The target is a thiamine-phosphate synthase ThiN domain-containing protein from Candidatus Marsarchaeota, or possibly one domain of it: MRPPCEVMVKKFLPAVRALVAHALKEEGLEQEKIARMVGVTQAMVSYYLAKKKDGFITSLARFGLSEEEISSMVSELKGAAKASEVYATELLYSYWRTTASSGGACELHRAISGDLTNCDLCMRVMVNRETEKERRKVINAVKEAAQILEASPIFGELIPEVYSNIVYCIENPRSEEDVAAIPGRIIKLKGKAKALMNPEFGASKHLARLVLALRSKNAWVRAALNTRFEPLYLEALKQFVKQVVFLKSYESQDQMFSQLKQLTLEPPIAIVVDPGSKGYEPNIYIVGVEPVELANIAVSASTLWKHRVSGF

The starting design is a 65-residue minibinder: MRLRRAEELRFEGSLDDAAEEYIQYARDYLEEFRRRGGRSTRSLRRNHQRVSELFLEKTDEKRRQ

Structure prediction before any mutation:
């Protein structure tokens, strides 16, 4: 068993200690005092100071840190070390967890452990506690939204041929891996909407990309839901959502996403209509802050839609 | 102010009157959801489902008359 903490102890920690030692020396502190502050022997401080900072910076860059990020981290750790050992240790571990949970340790962990090809263990075990709490809330909200769609006797009629999904991202998402969705989407089964799997992060490409594209100008957008396009359903949705935007015709998915990046929408909810193109079915996207509200709107509108189509 | 329960909704007017009554209820439901900070309870969802079923039932009866 070779845990990611071996990478921390053998690679990350020595480079950080060395750079903090250099920073403290530049302030004029004696090597004996520096040694106590960074948790090594005076001989080890002498060794660090005899080496150029460039080597330690290069070592940390292998974790995916920029020179600016390294400089900021070292500055903060230097200040923390002067304040208290407990605070400095806590801050150091926070930087390690952030680096490891972002995948920065994966290359070096695989290099130390011969049988970890394609392993992502560092990311899975080094999750920040507050980040894990937020990701659980996101998963739970997507689950509840899916249950609302499943409970509707009507909504299944509005599922497009490509199926529906619900997506929800964390605050300040960095990629599609920060967006939760239903793996296998929401299908029509025996006339009703059905989500066959529990929500997972990274389970949507298209709808997650749509949310991230909209966030270019609309950081308030965190959730989206798609349905097939029906003119009378769109009219029913307008009873609950005032803002409707039609995308222009496009020839490729990249052109569609370019349009999404340029949209300015007013919070807290909007409808974005994709008219489709050759090979792309028309879709309605309901976008907003929170997925359960979107599911409630979708279902309420579907009930009104059913009433109106039954009259003709 | 208080979200109406299914037992308090009649849908007794014309088809258009019934649709307007449902729309107002559904807007009130969405506002109640927002007021609760985006939290949904099983009771709140069940009431909405009952109202939706009653609305379709009552309006189907009107069409047959």
């Amino acid at each position: 068993m070779r845990p990611p903490c071996e990478v921390m102890v053998k690679k990350f920690l020595p480079a950080v200690r060395a750079l903090v030692a250099h920073a403290l020396k530049e302030e004029g502190l004696e090597q004996e005092k520096i040694a106590r502050m960074v948790g090594v022997t005076q001989a080890m401080v002498s060794y660090y100071l005899a080496k150029k900072k460039d080597g330690f910076i290069t070592s940390l860059a292998r974790f995916g840190l920029s020179e600016e990020e390294i400089s900021s981290m070292v500055s903060e750790l230097k200040g923390a070390a002067k304040a208290s050992e407990v605070y400095a240790t806590e801050l150091l571990y926070s930087y390690w967890r952030t680096t490891a949970s972002s995948g920065g340790a994966c290359e070096l962990h695989r290099a130390i452990s011969g049988d970890l090809t394609n392993c992502d263990l560092c990311m899975r075990v080094m999750v920040n506690r507050e980040t894990e709490k937020e990701r659980r809330k996101v998963i739970n909200a997507v689950k509840e939204a899916a249950q609302i769609l499943e409970a509707s006797p009507i909504f299944g009629e509005l599922i497009p041929e490509v199926y529906s999904n619900i997506v929800y991202c964390i605050e300040n998402p960095r990629s599609e891996e920060d967006v939760a969705a239903i793996p296998g989407r929401i299908i029509k089964l025996k006339g009703k909407a059905k989500a066959l799997m529990n929500p997972e992060f990274g389970a949507s490409k298209h709808l997650a990309r749509l949310v991230l594209a909209l966030r270019s100008k609309n950081a308030w957008v965190r959730a989206a839901l798609n349905t097939r396009f029906e003119p009378l359903y769109l009219e029913a949705l307008k009873q609950f959502v005032k803002q409707v935007v039609f995308l222009k015709s496009y020839e490729s998915q990249d052109q569609m996403f370019s349009q999404l990046k340029q949209l300015t929408l007013e919070p807290p909810i909007a409808i974005v209509v994709d008219p489709g193109s050759k090979g792309y079915e028309p879709n309605i996207y309901i976008v907003g802050v929170e997925p359960v509200e979107l599911a409630n709107i979708a279902v309420s509108a579907s009930t009104l839609w059913k009433h109106r189509v039954s009259g003709f | 102010m208080r979200l109406r329960r299914a037992e308090e909704l009649r849908f007794e007017g014309s088809l258009d009157d019934a649709a307007e009554e449902y729309i107002q209820y559904a807007r009130d439901y969405l506002e109640e959801f927002r007021r609760r900070g985006g939290r949904s309870t099983r009771s709140l969802r069940r009431n909405h489902q009952r109202v939706s079923e009653l609305f379709l039932e009552k309006t189907d009866e009107k069409r047959r008359q």

The site is largely helical. The binder's first helix lies against target residues Q239, F240, V292, E293, N296 and I297, while its second runs from E144 and I148 past S300 toward S310. Both helices touch the target's T303 and H307. Throughout, residues numbered up to 65 belong to the binder, and higher numbers to the target.

All structures and outcomes here are model predictions, not experimental results. Each variant is compared with the parent sequence, meaning the best design up to that point.

## Variant 1: R34→N/S40→R

R34 rests against the target's E293 and forms a salt bridge with it, while the loop residue S40 hydrogen-bonds to E144. With both mutated, predicted affinity decreases, and the starting design remains the parent. The variant cannot be placed reliably on the target. Neutral asparagine cannot keep a salt bridge, and arginine may be too long to stand in for serine, but the two effects cannot be separated.

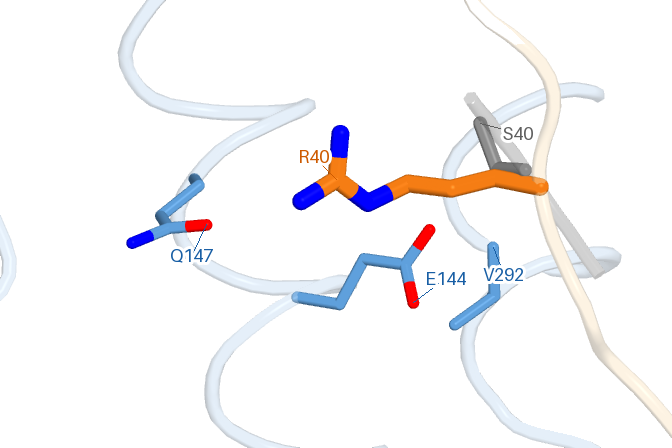
S40→R is overlaid on the parent's pose, with the old side chain gray, the new one orange, and target residues E144, Q147 and V292 blue. Each close-up shows one of several predicted models, with close polar atoms joined by dashes; the description keeps to bonds found in a majority of the models.

## Variant 2: R27→N/R34→Y

R27 lies against the target's F240 and hydrogen-bonds to both the backbone and side chain of Q239. Replacing it along with R34, the partner of E293, brings a large decrease in predicted affinity. No dependable binding geometry emerges. Asparagine probably lacks the reach of R27, and tyrosine offers E293 no opposite charge, so either mutation could be responsible.

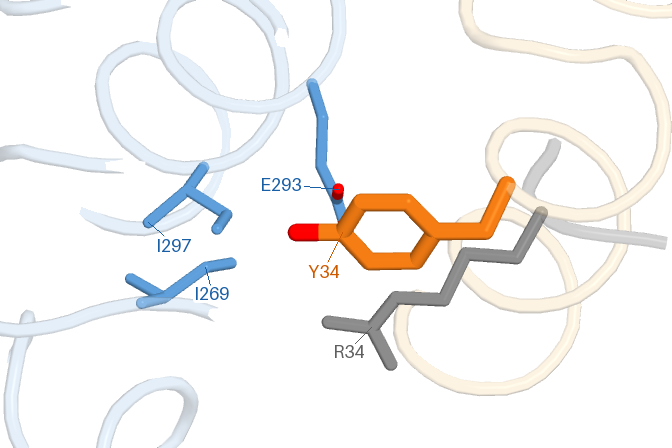
R34→Y is overlaid on the parent's pose beside target residues I269, E293 and I297.

## Variant 3: A26→H

The methyl group of A26, on the first helix, sits against the target's F240. Predicted affinity decreases sharply with histidine here, and the binder's placement becomes uncertain. Because this is a lone mutation, the loss belongs to position 26. The helix likely passes too close to F240 to leave room for a polar ring.

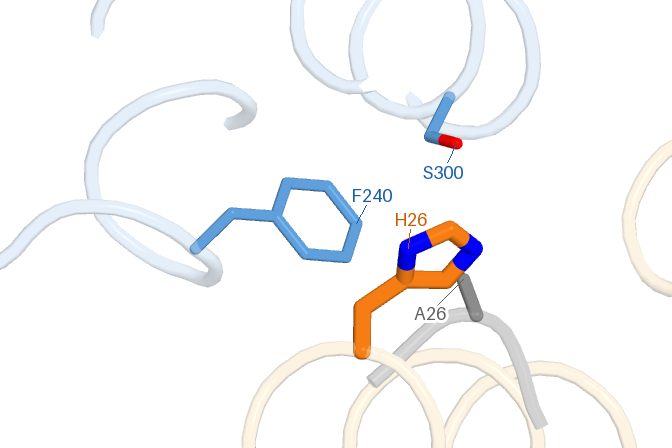
A26→H is shown with target residues F240 and S300.

## Variant 4: R45→L

On the second helix, R45 forms a salt bridge with the target's E144 and leans on I148. Leucine causes a steep decrease in predicted affinity. The modelled complex is too uncertain to read contacts from. Leucine could in principle suit the nonpolar I148, but it is shorter and uncharged, which points to the lost pairing with E144.

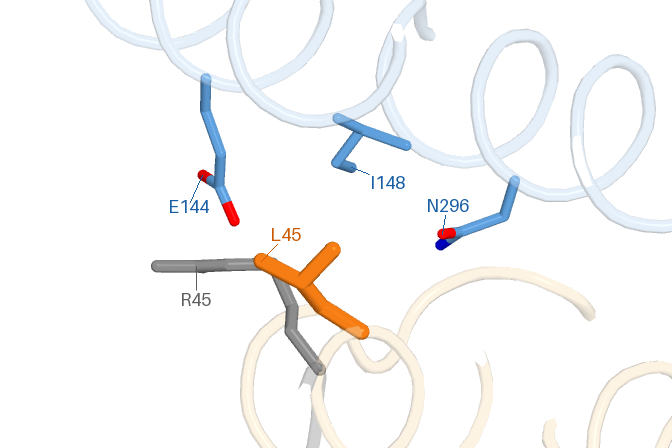
R45→L is shown with target residues E144, I148 and N296.

## Variant 5: L30→H/T59→S

L30 nestles among the target's F240, N296 and I297, while T59 both touches H307 and hydrogen-bonds to it. Predicted affinity decreases for this pair, with no trustworthy pose to inspect. Histidine may be too polar for the patch around F240, and serine lacks threonine's methyl group. This variant alone cannot apportion the loss.

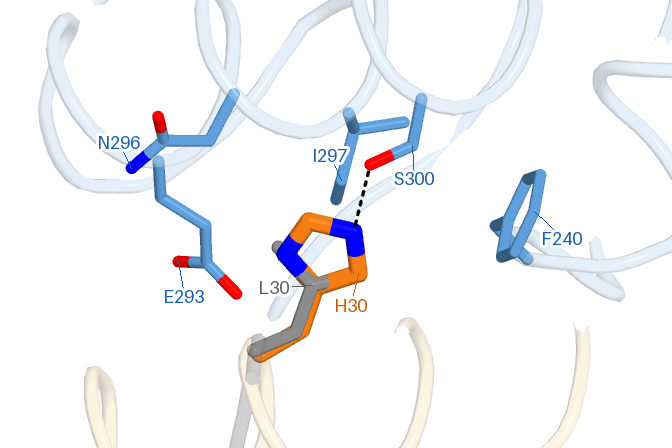
L30→H is shown among target residues F240, E293, N296, I297 and S300.

## Variant 6: L15→Y/Y22→T

Early in the first helix, L15 contacts the target's H307 and Y22 covers T303. The result is a large decrease in predicted affinity, so the starting design is still the parent. How this variant would sit is unclear. Threonine may leave a gap where the ring of Y22 was, and tyrosine at 15 may crowd H307.

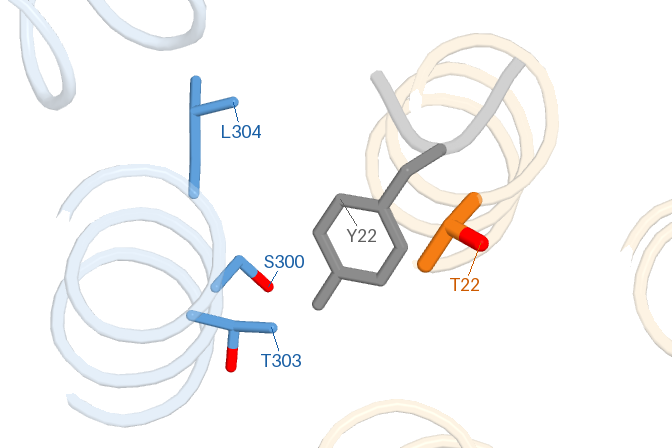
Y22→T is shown with target residues S300, T303 and L304.

## Variant 7: R45→K/S52→N

R45 pairs with the target's E144 and touches I148, and S52, further along the second helix, meets T303. Predicted affinity increases, and this variant becomes the parent sequence.

K45 keeps the salt bridge but not the I148 contact, and N52 still meets T303. Elsewhere, Y22 gains contact with L304, while R34 stops packing against E293, L56 leaves H307, and R63 loses its hydrogen bond to the H307 side chain. The retained charge likely explains why lysine is tolerated where leucine is not, but the contacts do not clearly explain the gain.

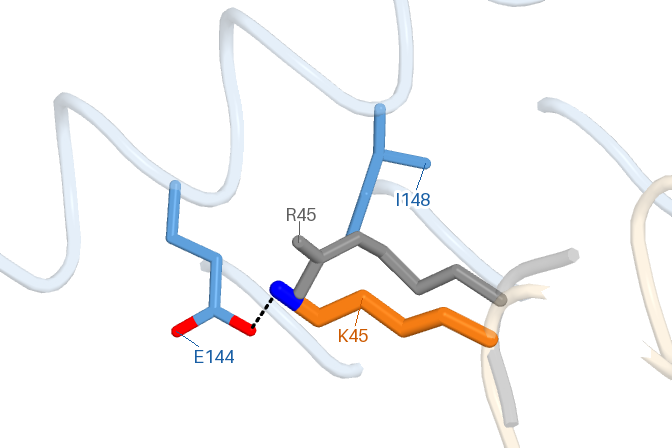
R45→K is shown with target residues E144 and I148.

## Variant 8: T41→S/K45→R

T41 sits in the binder's loop without a lasting target contact, and K45 is paired with E144. Predicted affinity is essentially unchanged, so the parent keeps T41 and K45. S41 also makes no persistent contact, and R45 forms the same salt bridge. Unless the mutations offset each other, either positive residue seems to serve at 45. That hints at N52 as the useful part of variant 7, without proving it.

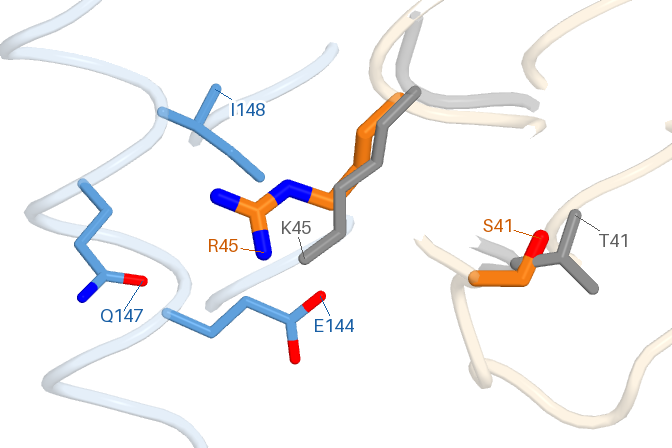
K45→R and T41→S are shown with target residues E144, Q147 and I148.

## Variant 9: A26→L/F33→N

A26 faces the target's F240, and in this parent the ring of F33 spans E290, V292 and E293. Mutating both decreases predicted affinity greatly and leaves the binding mode unresolved. Leucine, like histidine before it, may be too large for position 26, even though it is nonpolar. However, asparagine also removes hydrophobic surface at 33, so size is not cleanly tested.

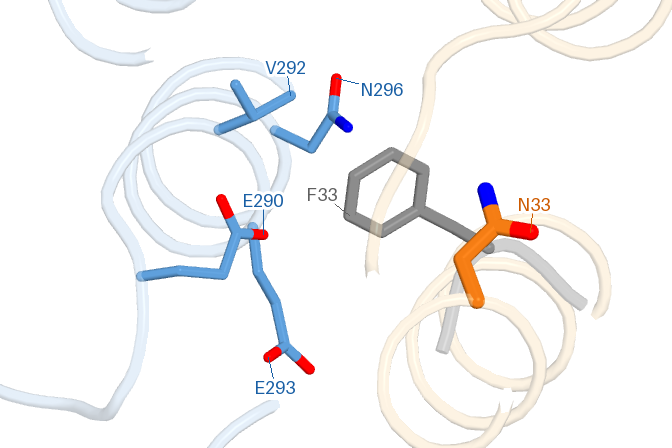
F33→N is overlaid on the parent's pose beside target residues E290, V292, E293 and N296.

## Variant 10: D60→A/R63→H

D60 has no regular partner on the target, whereas R63 hydrogen-bonds to the backbone of H307 and S310 and rests on S310. A large decrease in predicted affinity follows. A60 likewise has no regular partner, and H63 touches only G311. Histidine is probably too short to reach the backbone groups that arginine engages, although an indirect effect of losing D60 remains possible.

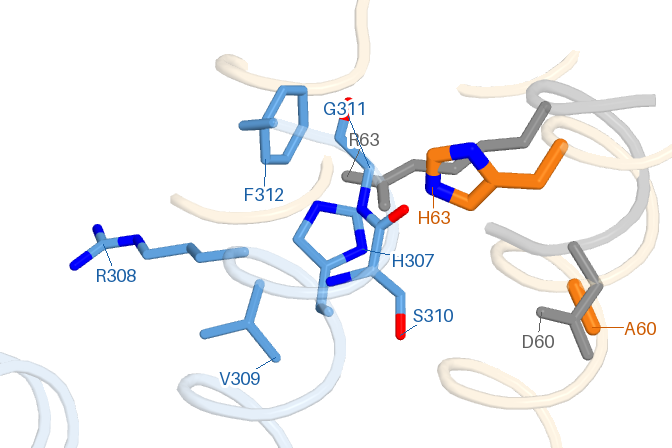
R63→H and D60→A are shown with target residues H307 through F312.

## Variant 11: T59→Y

T59 lies against the target's H307 and shares a hydrogen bond with it. With tyrosine in its place, predicted affinity decreases strongly, and no convincing pose is found. Both residues carry a hydroxyl, but tyrosine holds it at the far end of a bulky ring that probably cannot fit beside H307.

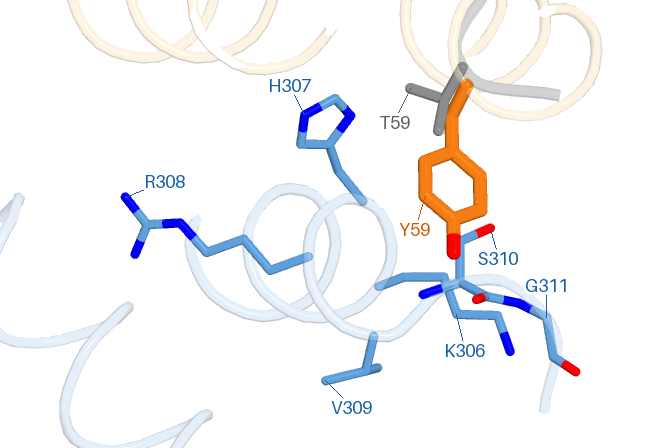
T59→Y is overlaid on the parent's pose beside target residues K306 through G311.

## Variant 12: T59→S

The same threonine, with its packing and hydrogen bond to H307, now becomes serine. Predicted affinity decreases by a wide margin, and the binder's position is again poorly defined. Serine keeps the hydroxyl, so the methyl group appears to matter, perhaps by touching H307 or orienting the hydrogen bond. This mutation may therefore have contributed to the loss in variant 5.

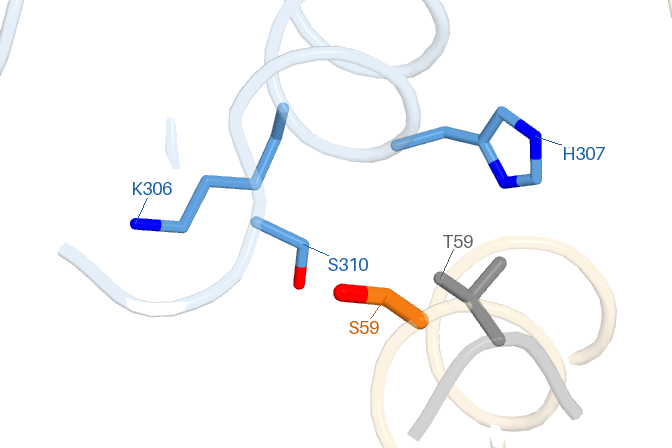
T59→S is overlaid on the parent's pose beside target residues K306, H307 and S310.

## Variant 13: A18→M

A18, on the first helix, makes no sustained contact with the target. Methionine increases predicted affinity and is carried forward into the new parent sequence. M18 reaches the target's H307, which L15, F55 and T59 already flank. A long, flexible, nonpolar side chain plausibly covers a part of that ring that alanine cannot reach.

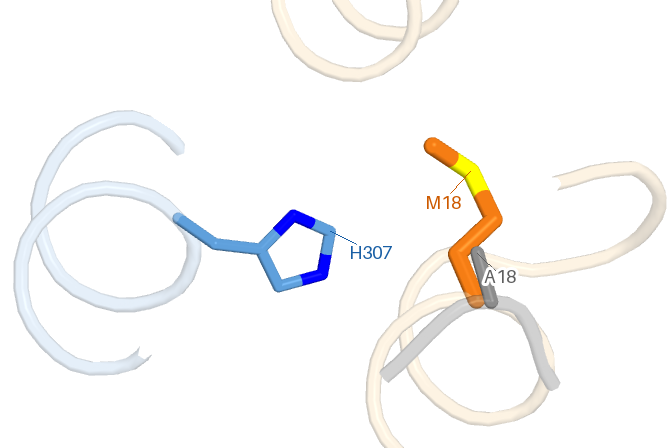
A18→M is shown with target residue H307.

## Variant 14: F33→I/K45→R

F33 lies across the target's E290, V292 and E293, and K45 holds the salt bridge to E144. Together these mutations give a large increase in predicted affinity, and both enter the parent sequence.

I33 touches only E293, and the neighbouring R34 gains contact with P268. R45 keeps the salt bridge and also packs against E144 and I148. The smaller isoleucine may let this end of the helix settle more comfortably. The neutral result of variant 8 suggests that K45→R is not enough by itself, but neither mutation is tested alone.

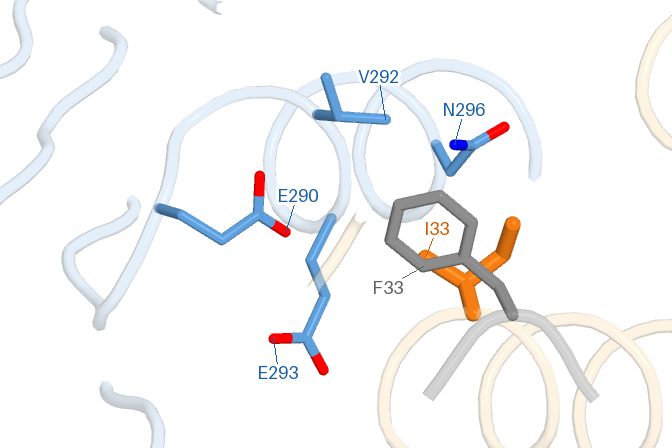
F33→I is shown with target residues E290, V292, E293 and N296.

## Variant 15: L30→Y/F55→L

L30 occupies the patch formed by the target's F240, N296 and I297, while F55 bridges T303 and H307. Predicted affinity decreases sharply, and the parent stands.

Y30 keeps leucine's partners, reaches S300, and hydrogen-bonds to S300 and the backbone of N296 and I297. Yet I33 loses its packing against E293, as does R34 against P268 and E293, and L55 retains only H307. The bulkier tyrosine may lift the end of the first helix, or the lost cover over T303 may be costly. Added hydrogen bonds do not guarantee a better prediction.

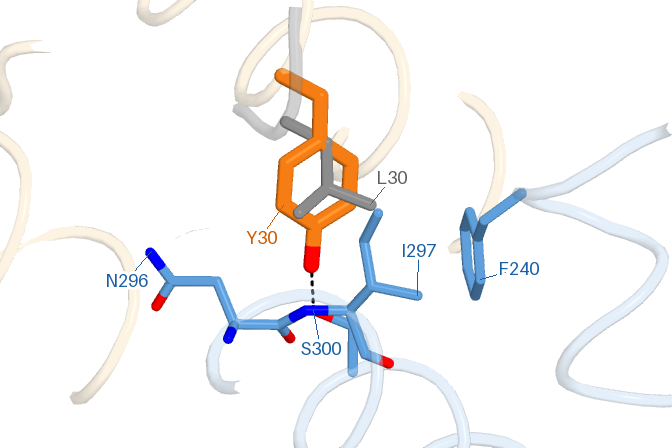
L30→Y is shown with target residues F240, N296, I297 and S300.

## Variant 16: A19→V/N52→S

A19 only grazes the target's L304, H307 and R308, and N52 rests on T303. Here predicted affinity decreases greatly, so neither mutation is kept.

V19 presses against H307, while S52 makes only glancing contact with T303. Both L15 and M18 lose their packing against H307, and L15 loses its backbone hydrogen bond to it. On the second helix, H48 gains packing with S300, L56 touches H307, and R63 hydrogen-bonds to the H307 side chain. Valine may wedge its neighbours away from H307, though the return to serine could also contribute.

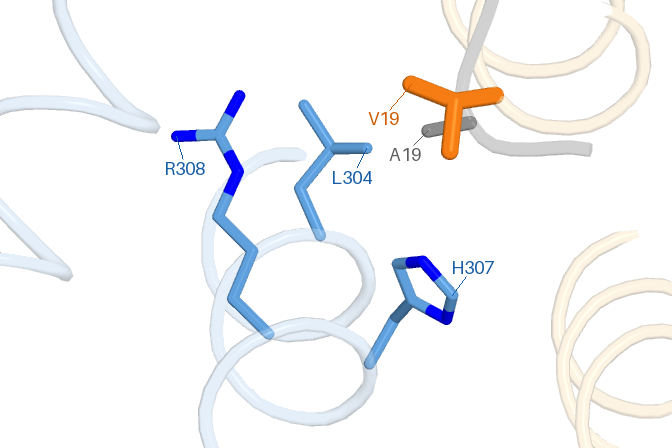
A19→V is shown with target residues L304, H307 and R308.

## The best design and what the predictions favor

Variant 14 is the best design overall: MRLRRAEELRFEGSLDDMAEEYIQYARDYLEEIRRRGGRSTRSLRRNHQRVNELFLEKTDEKRRQ

It differs from the start by A18→M/F33→I/S52→N, with position 45 back at arginine. Its predicted affinity is far higher than that of the starting design, and its interface is modelled with confidence.

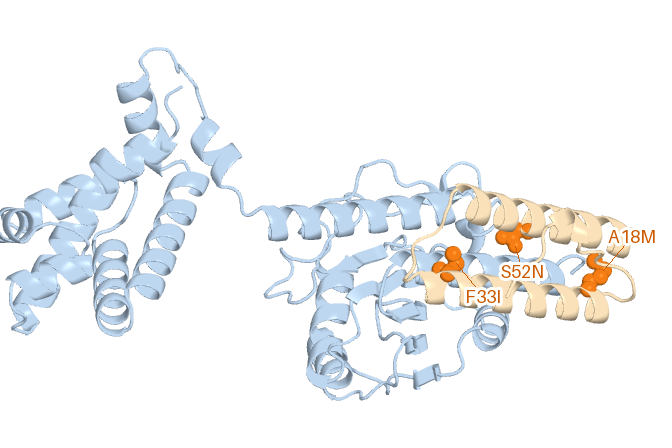
The final complex has the target in pale blue and the binder in pale orange, with side chains that differ from the start as orange spheres.

The predictions favor a binder that surrounds the target's H307, using nonpolar side chains at L15, M18 and F55, threonine specifically at 59, and a long arginine at 63 to reach the backbone. Next to these, Y22, N52, F55 and L56 cover the target's T303. Around F240, they favor a small alanine at 26 and leucine at 30, with a compact isoleucine at 33 beside E293.

The favored polar contacts are a positive residue at 45 and the hydroxyl of S40 for the target's E144, R34 for E293, and R27 for Q239. Y29 and H48 add hydrogen bonds to N296 and S300, though neither is varied.

The clearest things to avoid, each shown by a single mutation, are histidine at 26, uncharged leucine at 45, and either serine or tyrosine at 59. Paired mutations also argue, less directly, against extra bulk at 15, 19, 26 and 30, smaller residues in place of the rings at 22 and 55, and giving up the arginines at 27, 34 and 63.